# Designing a nanobody against an Agromyces WXG100 protein

A lone histidine, able both to hydrogen bond and to offer a flat ring for packing, stands out in the helical site on this target, a WXG100 family type VII secretion protein from Agromyces. The binder is a nanobody, with residues numbered sequentially along each chain. All structures and effects on binding described here are computed, not measured, and may be mistaken.

Target sequence: MQDAPPPAVPLALAGRTVTPELVDAARRHLVMLRALHEEVRLTVPTLCPPGTGAWRSAAADRYVERLDHLRDRLIGALGCLADASAALDERIRRMQAQLDAQHAAGGTGR

Starting nanobody: EVQLQASGGGLVQAGGSLRLSCAASGRTFSLLQAAWFRQAPGKEREFVTAITGSGGSTSYTDSVKGRFTISRDNAKNTVYLEMNSLKPEDTAVYYCATGLWPGPGLEVKLSDVDYWGQGTQVTVSS

Computed backbone of the complex, before any changes:
Amino acid sequence: MQDAPPPAVPLALAGRTVTPELVDAARRHLVMLRALHEEVRLTVPTLCPPGTGAWRSAAADRYVERLDHLRDRLIGALGCLADASAALDERIRRMQAQLDAQHAAGGTGR
Amino acid sequence: EVQLQASGGGLVQAGGSLRLSCAASGRTFSLLQAAWFRQAPGKEREFVTAITGSGGSTSYTDSVKGRFTISRDNAKNTVYLEMNSLKPEDTAVYYCATGLWPGPGLEVKLSDVDYWGQGTQVTVSS
Repeated sequence: MQDAPPPAVPLALAGRTVTPELVDAARRHLVMLRALHEEVRLTVPTLCPPGTGAWRSAAADRYVERLDHLRDRLIGALGCLADASAALDERIRRMQAQLDAQHAAGGTGR
Repeated sequence: EVQLQASGGGLVQAGGSLRLSCAASGRTFSLLQAAWFRQAPGKEREFVTAITGSGGSTSYTDSVKGRFTISRDNAKNTVYLEMNSLKPEDTAVYYCATGLWPGPGLEVKLSDVDYWGQGTQVTVSS
């Protein structure tokens, strides 16, 4: 209990006791992860257009193939960000429940 | 490109159960998040539930929590919706959807959806 972690280090120093500062820091990091996710997601159509329109040639076909590979990589990265965001959100919910339980136990005890 | 086909709807009495399936084509399906939406007569299409591409996290609109369960089987390219304790207010056309929206802690907006399936009708009689 004496070693409550500083708020700037999310979840890495989680001990037996959860503090409101730990929960707040974790919530701020979740906001940052979701903002990064959205920024990347909105950029994908600009970087990876859906096709070449009327341009048709062997070079156009190779270009489309390479765009498809890039798109798959970016989709994979967004999947990782979504998984990380979901995992952090779940951990925050557990931390909040623990904090609420600590408060109830330390209050009236009734 | 991803194509989605929802099935499993039908008529059921209140308190009953149904399982919807959404079969997907496309090699990137396991990378995409999936969701179910529904549209009741005269109402706008609304979010019901979503699941991450890995299946590790889910979210639900409040009115279905504890009653509906989303899951996925990436080996079969399929997303499921188990609906239990059905109520007449659950009557709607159910649509599956996929996309790249942020994680399931946020309600998925209609504009966030990249691919829609055709709907399957669920009718719950009292």

In the starting model, the binder's CDR3 lies against that histidine, His37. CDR1 meets target Asp72, Ile75 and Gly76, and CDR2 reaches target Asp83. Each variant is compared with the baseline, the best design up to that point. All substitutions are in the binder.

## Ser54Asp + Ser57Gly + Gly103Ser

This variant underperforms the starting design in silico and has no reliable pose. In the baseline, CDR2 Ser54 hydrogen bonds to target Asp83, while Ser57 and CDR3 Gly103 only graze the target. Aspartate at 54 would bring two negative charges together, a plausible but unisolated cause.

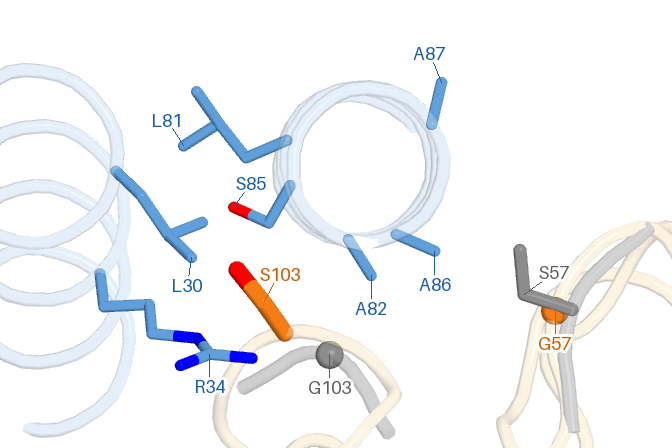
Gly103Ser and Ser57Gly are laid onto the earlier pose near target Arg34, Ala82, Ala86 and Ala87, with old side chains gray, new ones orange and target residues blue. Here and below, any dashes link polar atoms that lie close in one sampled model; a bond that most other predictions lack is treated as absent in the text.

## Ser54Glu + Ser57Asn

The pair ranks lower than the baseline. Its binding mode is uncertain, so no new contacts can be assigned. Glutamate again puts an acid where serine bonds to target Asp83, which fits charge repulsion, although position 57 also changes in both variants.

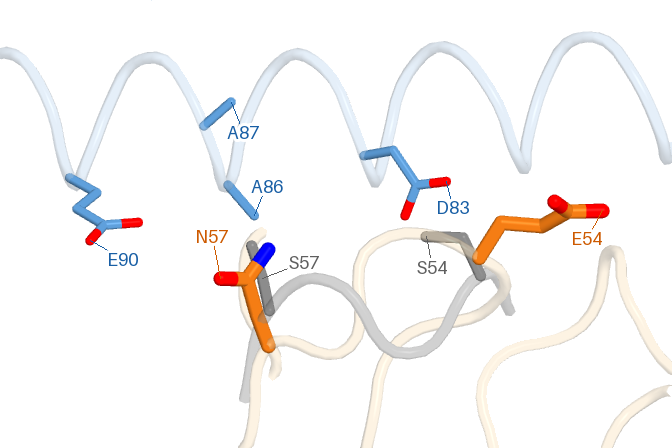
Ser57Asn and Ser54Glu are shown with target Asp83, Ala86, Ala87 and Glu90.

## Arg27Phe + Ser54Phe + Gly105Arg

These substitutions are expected to hurt, and the complex cannot be modelled with confidence. Phenylalanine can reproduce neither the salt bridge from CDR1 Arg27 to target Asp72 nor the hydrogen bond from Ser54 to target Asp83. Either loss could matter. CDR3 Gly105 has no stable contact to lose.

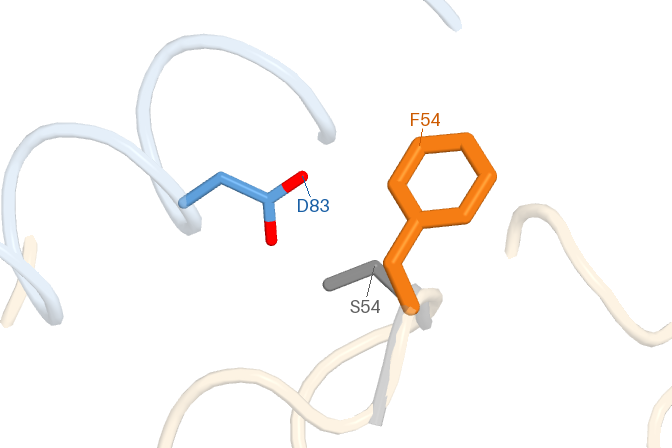
Ser54Phe is laid onto the earlier pose beside target Asp83.

## Leu31Lys

Leu31Lys outperforms the starting design in silico and becomes the baseline. In CDR1, lysine rests on target Ile75 and Gly76 just as leucine does, and binder Thr28 gains packing against Ile75. The lysine's hydrocarbon stem probably stands in for leucine. Its charge may suit the nearby target Asp72, though no salt bridge appears.

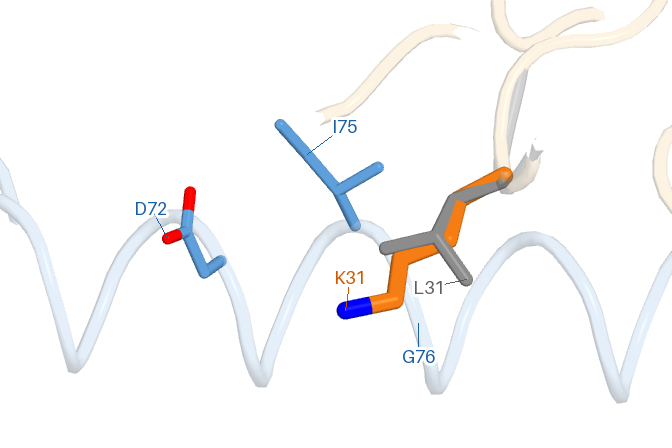
Leu31Lys is shown with target Asp72, Ile75 and Gly76.

## Arg27Met + Thr28Lys + Pro102Val

This combination scores far below the baseline and yields no dependable pose. It alters the residues that pair with target Asp72 (Arg27), cover target Ile75 (Thr28) and lie against target Arg34 and His37 (Pro102). With CDR1 and CDR3 disturbed together, the cost cannot be apportioned.

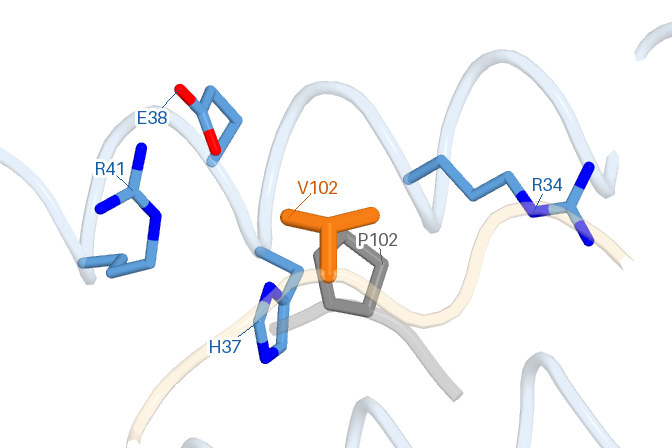
Pro102Val is shown with target Arg34, His37, Glu38 and Arg41.

## Leu100Phe + Pro102Asn + Gly105Pro

The variant ranks level with the baseline and is not kept. Phe100 preserves leucine's backbone hydrogen bond to target His37 and its packing on target Arg41, Ile75 and Leu78. Asn102 retains proline's packing and adds hydrogen bonds to target Glu38 and the Arg34 backbone.

Meanwhile, position 105 loses its backbone bond to target Arg93, and binder Leu106 leaves target Arg34. These losses may cancel the gains.

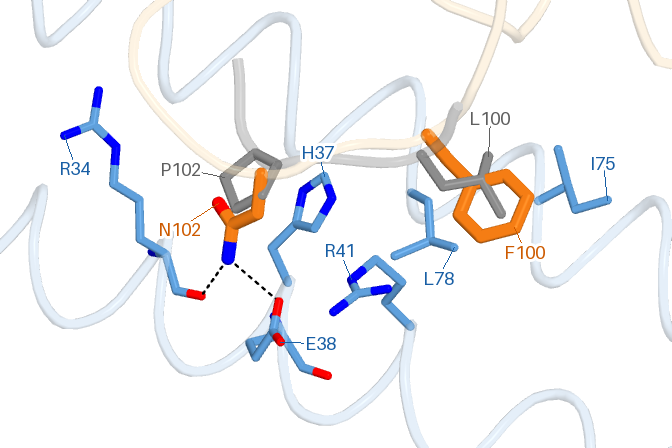
Leu100Phe and Pro102Asn are shown with target Arg34, His37, Glu38, Arg41, Ile75 and Leu78.

## Arg27Tyr + Gly105Ser

Together these rank worse, with no trustworthy placement on the target. Tyrosine cannot form Arg27's salt bridge to target Asp72, and serine could disturb the backbone bond from Gly105 to target Arg93. That bond disappears without a net penalty in the previous variant, so position 27 is the likelier cause.

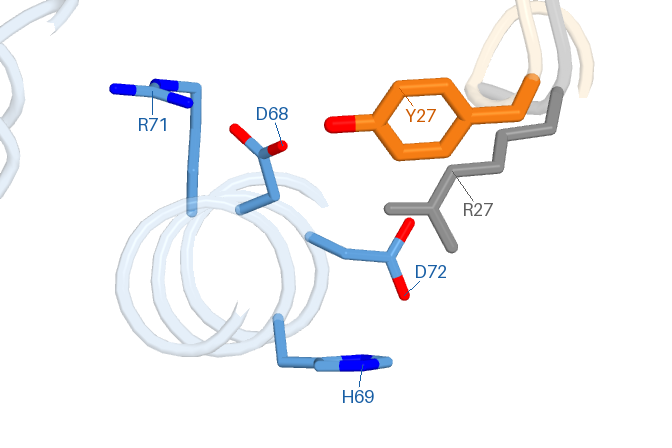
Arg27Tyr is shown with target Asp68, His69, Arg71 and Asp72.

## Ser54Asn + Gly56Lys

This CDR2 pair scores above the baseline and is carried forward. Asn54 packs against target Asp83 in place of serine's hydrogen bond, and Lys56 brushes target Glu90, where glycine has no lasting contact. Such modest contacts do not clearly explain the gain, though a positive charge may complement this acidic stretch.

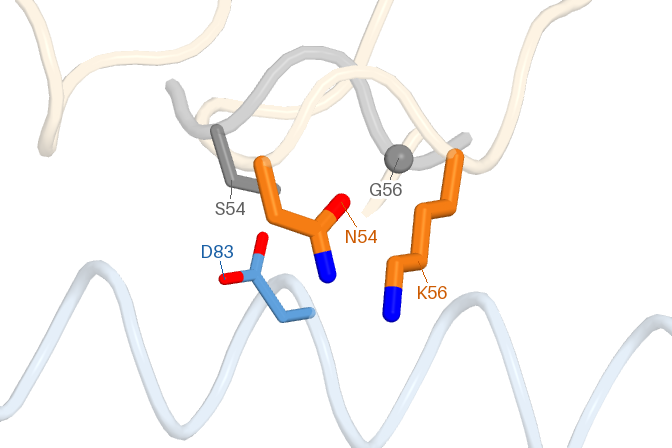
Ser54Asn and Gly56Lys are shown with target Asp83.

## Thr28Ser + Ser57Glu + Leu100Phe

The three substitutions are expected to hurt badly, and no credible pose emerges. In the baseline, Thr28 and Leu100 both touch target Ile75, and Ser57 hydrogen bonds to target Glu90. Since Leu100Phe is tolerated in an earlier combination, suspicion falls more on Glu57, which would face another carboxylate.

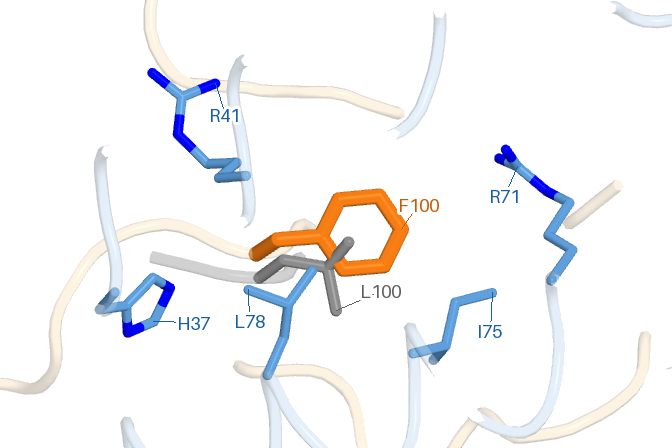
Leu100Phe is shown with target His37, Arg41, Arg71, Ile75 and Leu78.

## Gly53Pro + Gly103Pro + Leu110Pro

With three new prolines, the design ranks higher and becomes the baseline. Both replaced glycines make only glancing contact. Pro53 in CDR2 now sits on target Gly79, Ala82 and Asp83, while Pro103 in CDR3 covers target Ala82 and Ser85 and forms a backbone hydrogen bond to target Arg34. Position 110 has no stable contact before or after.

Binder Asn54 also gains a backbone bond to target Asp83, and Pro104 trades target Ala86 for Arg34. Compact rings plausibly fit the small side chains of this helix while stiffening the loops, but no one proline can take the credit.

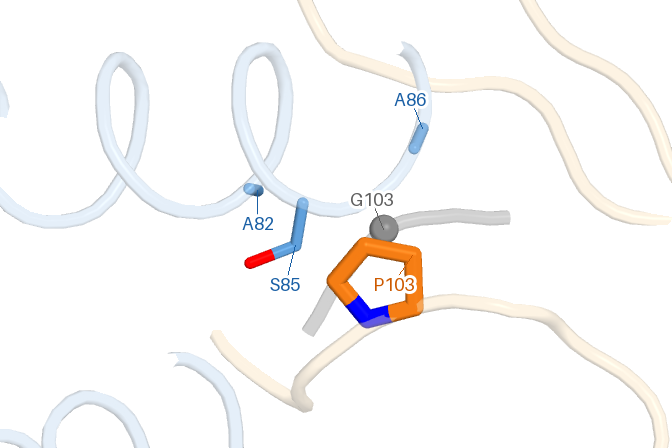
Gly103Pro is shown with target Ala82, Ser85 and Ala86.

## Thr28Ser + Pro104Tyr

This variant scores about even with the baseline, which stays. Ser28 only skims target Asp72 and Ile75, where threonine packs on Ile75. Tyr104 keeps proline's contact with target Arg34 but not with Asp89, and binder Arg27 loses packing on target Asp72. These contacts appear to be dispensable here.

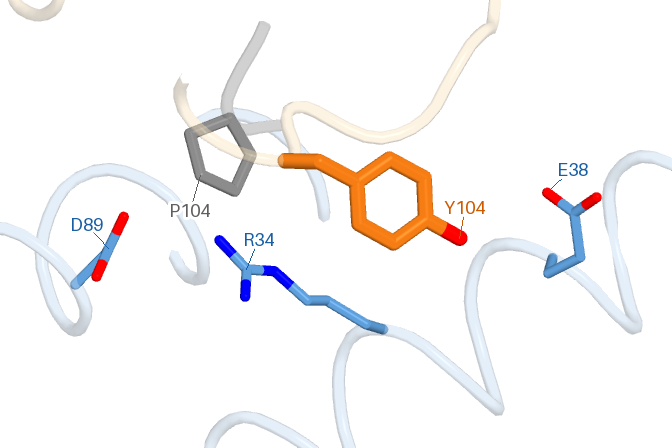
Pro104Tyr is shown with target Arg34, Glu38 and Asp89.

## Leu32Arg + Pro53His + Pro103Ile

The variant heavily underperforms in silico. Arg32 in CDR1, like leucine, hardly reaches target Ile75. His53 keeps only target Gly79 of proline's partners, and Ile103 still packs but lacks the backbone bond to target Arg34.

Binder Lys31 and Gln33 also lose contact with target Gly76 and Ala82, and a new salt bridge from binder Asp112 to target Arg41 does not compensate. Larger side chains may be spoiling a close fit to the helix.

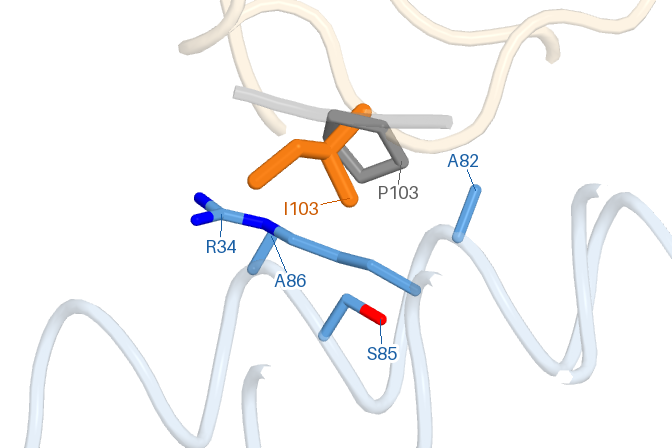
Pro103Ile is shown with target Arg34, Ala82, Ser85 and Ala86.

## Arg27His + Lys31Tyr + Pro102Ser

These substitutions are expected to make little difference and are not retained. His27 replaces the salt bridge to target Asp72 with a hydrogen bond, and Tyr31 covers target Ile75 and Gly76 as lysine does. Ser102 exchanges packing on target His37 for packing on Arg41 and a hydrogen bond to Glu38.

Binder Leu100 and Pro103 lose their backbone bonds to the target, perhaps offset by the new contacts. A hydrogen bond to target Asp72 seems sufficient in this setting.

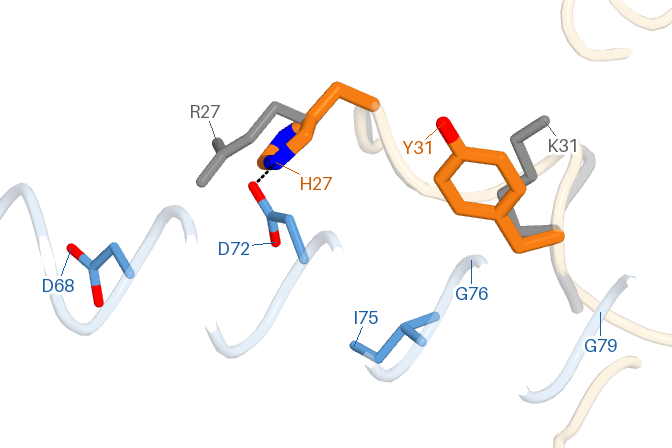
Lys31Tyr and Arg27His are shown with target Asp68, Asp72, Ile75, Gly76 and Gly79.

## Pro102Trp

On its own, Pro102Trp ranks far lower. Proline lies against target His37, whereas tryptophan finds no stable partner. Binder Trp101 takes up packing on target Arg34 and His37, and Pro103 loses its backbone bond to target Arg34. The bulky ring probably rearranges CDR3, since the small, polar asparagine and serine both stay in contact at this position.

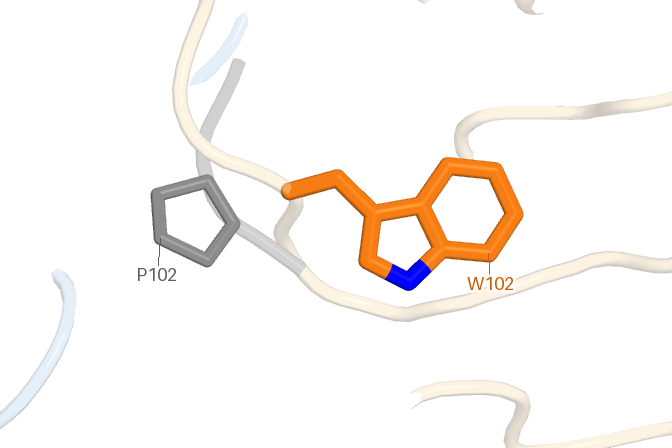
Pro102Trp is shown with the old binder laid onto the new pose, and no target residue is close enough to be drawn.

## Pro53Arg

Pro53Arg scores well below the baseline, a large drop. Arginine keeps contact with target Gly79 and makes a salt bridge to Asp83, but gives up proline's packing on Ala82 and Asp83. Binder Lys31 and Gln33 lose target Gly76 and Ala82, as they do in the His53 variant, and Asn54 loses its backbone bond to target Asp83. A snug fit here appears to be worth more than a charge pair.

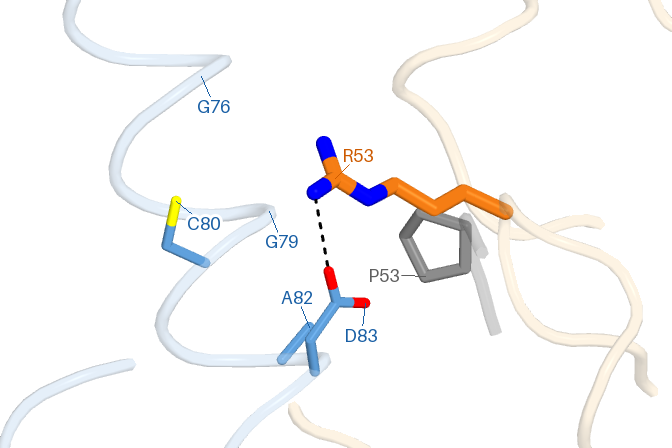
Pro53Arg is shown with target Gly76, Gly79, Cys80, Ala82 and Asp83.

## Arg27Leu + Asn54Ser + Tyr115Gly

This set ranks worse than the baseline. Leu27 loses all of arginine's hold on target Asp72, and Gly115 in CDR3 gives up a faint contact with target Arg71. Ser54 keeps the backbone bond to target Asp83 and adds a side-chain bond, as does binder Thr52 for the first time. However, binder Pro103 loses its bond to target Arg34 and Pro104 its packing there. Leaving target Asp72 without its partner is a likely contributor.

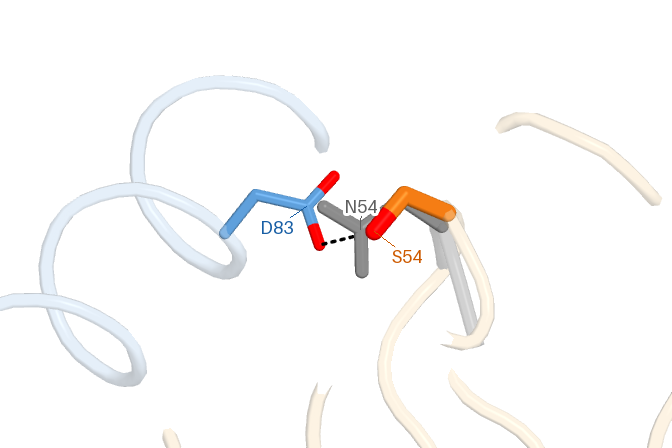
Asn54Ser is shown with target Asp83.

## Thr28Leu + Asn54Ser + Trp101Phe

This variant outperforms the baseline in silico and is kept. Leu28 packs on target Asp72 instead of threonine's partner, Ile75. Ser54 and Thr52 again hydrogen bond to target Asp83, this time with Arg27 still present. Phe101 forms a backbone bond to target His37, which tryptophan only brushes, and binder Leu100 extends onto target Val44 and Pro45.

Some packing by binder Arg27, Lys31 and Pro53 is lost. The smaller ring at 101 may let CDR3 settle closer, but the gain belongs to the three substitutions jointly.

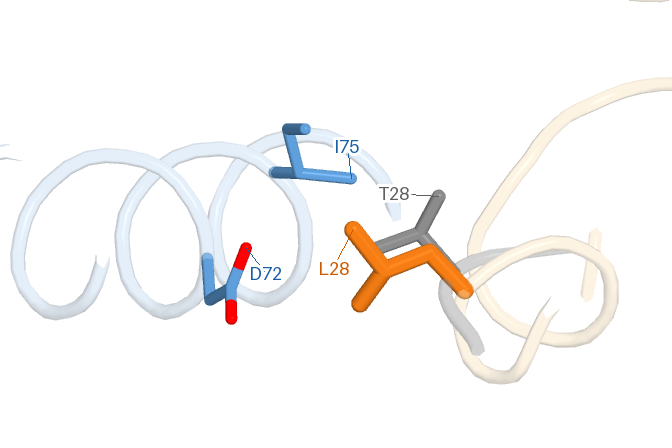
Thr28Leu is shown with target Asp72 and Ile75.

## The resulting design

The best design overall ranks far better than the start and has a confidently predicted interface. It carries Thr28Leu + Leu31Lys + Gly53Pro + Gly56Lys + Trp101Phe + Gly103Pro + Leu110Pro, with position 54 back to serine.

Final nanobody: EVQLQASGGGLVQAGGSLRLSCAASGRLFSKLQAAWFRQAPGKEREFVTAITPSGKSTSYTDSVKGRFTISRDNAKNTVYLEMNSLKPEDTAVYYCATGLFPPPGLEVKPSDVDYWGQGTQVTVSS

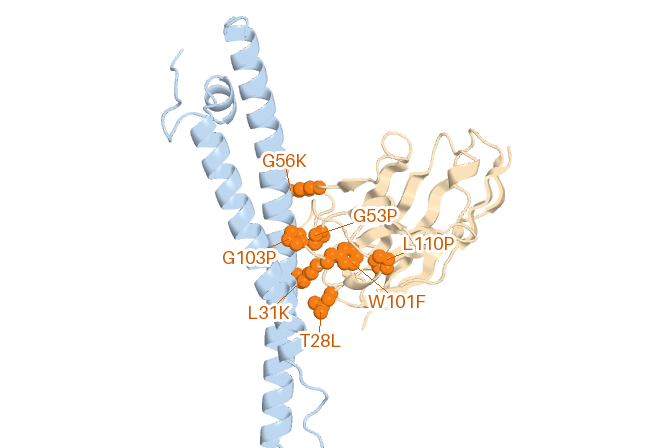
The whole final complex is shown with the target pale blue, the binder pale orange and side chains that differ from the start as orange spheres.

## What this target wants from a binder

The predictions favor hydrogen bond donors facing the target's two aspartates. At target Asp72, binder Arg27 supplies a salt bridge and histidine is tolerated, while every variant with Phe, Met, Tyr or Leu at 27 ranks lower, always alongside other substitutions. At target Asp83, small neutral polar residues are favored: Thr52, and Ser or Asn at 54.

Along the target helix from Ile75 to Ala86, the models favor close packing, with Lys31 over target Gly76, Leu32 on Ile75, Gln33 on Ala82 and a compact proline at 53. In CDR3, they favor a hydrophobic residue at 100 against target Arg41, Val44, Pro45 and Leu78, backbone hydrogen bonds to target His37 and Arg34, and prolines at 102 and 103, though small polar residues can serve at 102.

The clearest things to avoid are arginine at 53 and tryptophan at 102, each predicted to be very costly alone. Acids at 54 or 57, facing target Asp83 and Glu90, also look unfavorable, although that evidence comes only from combined substitutions.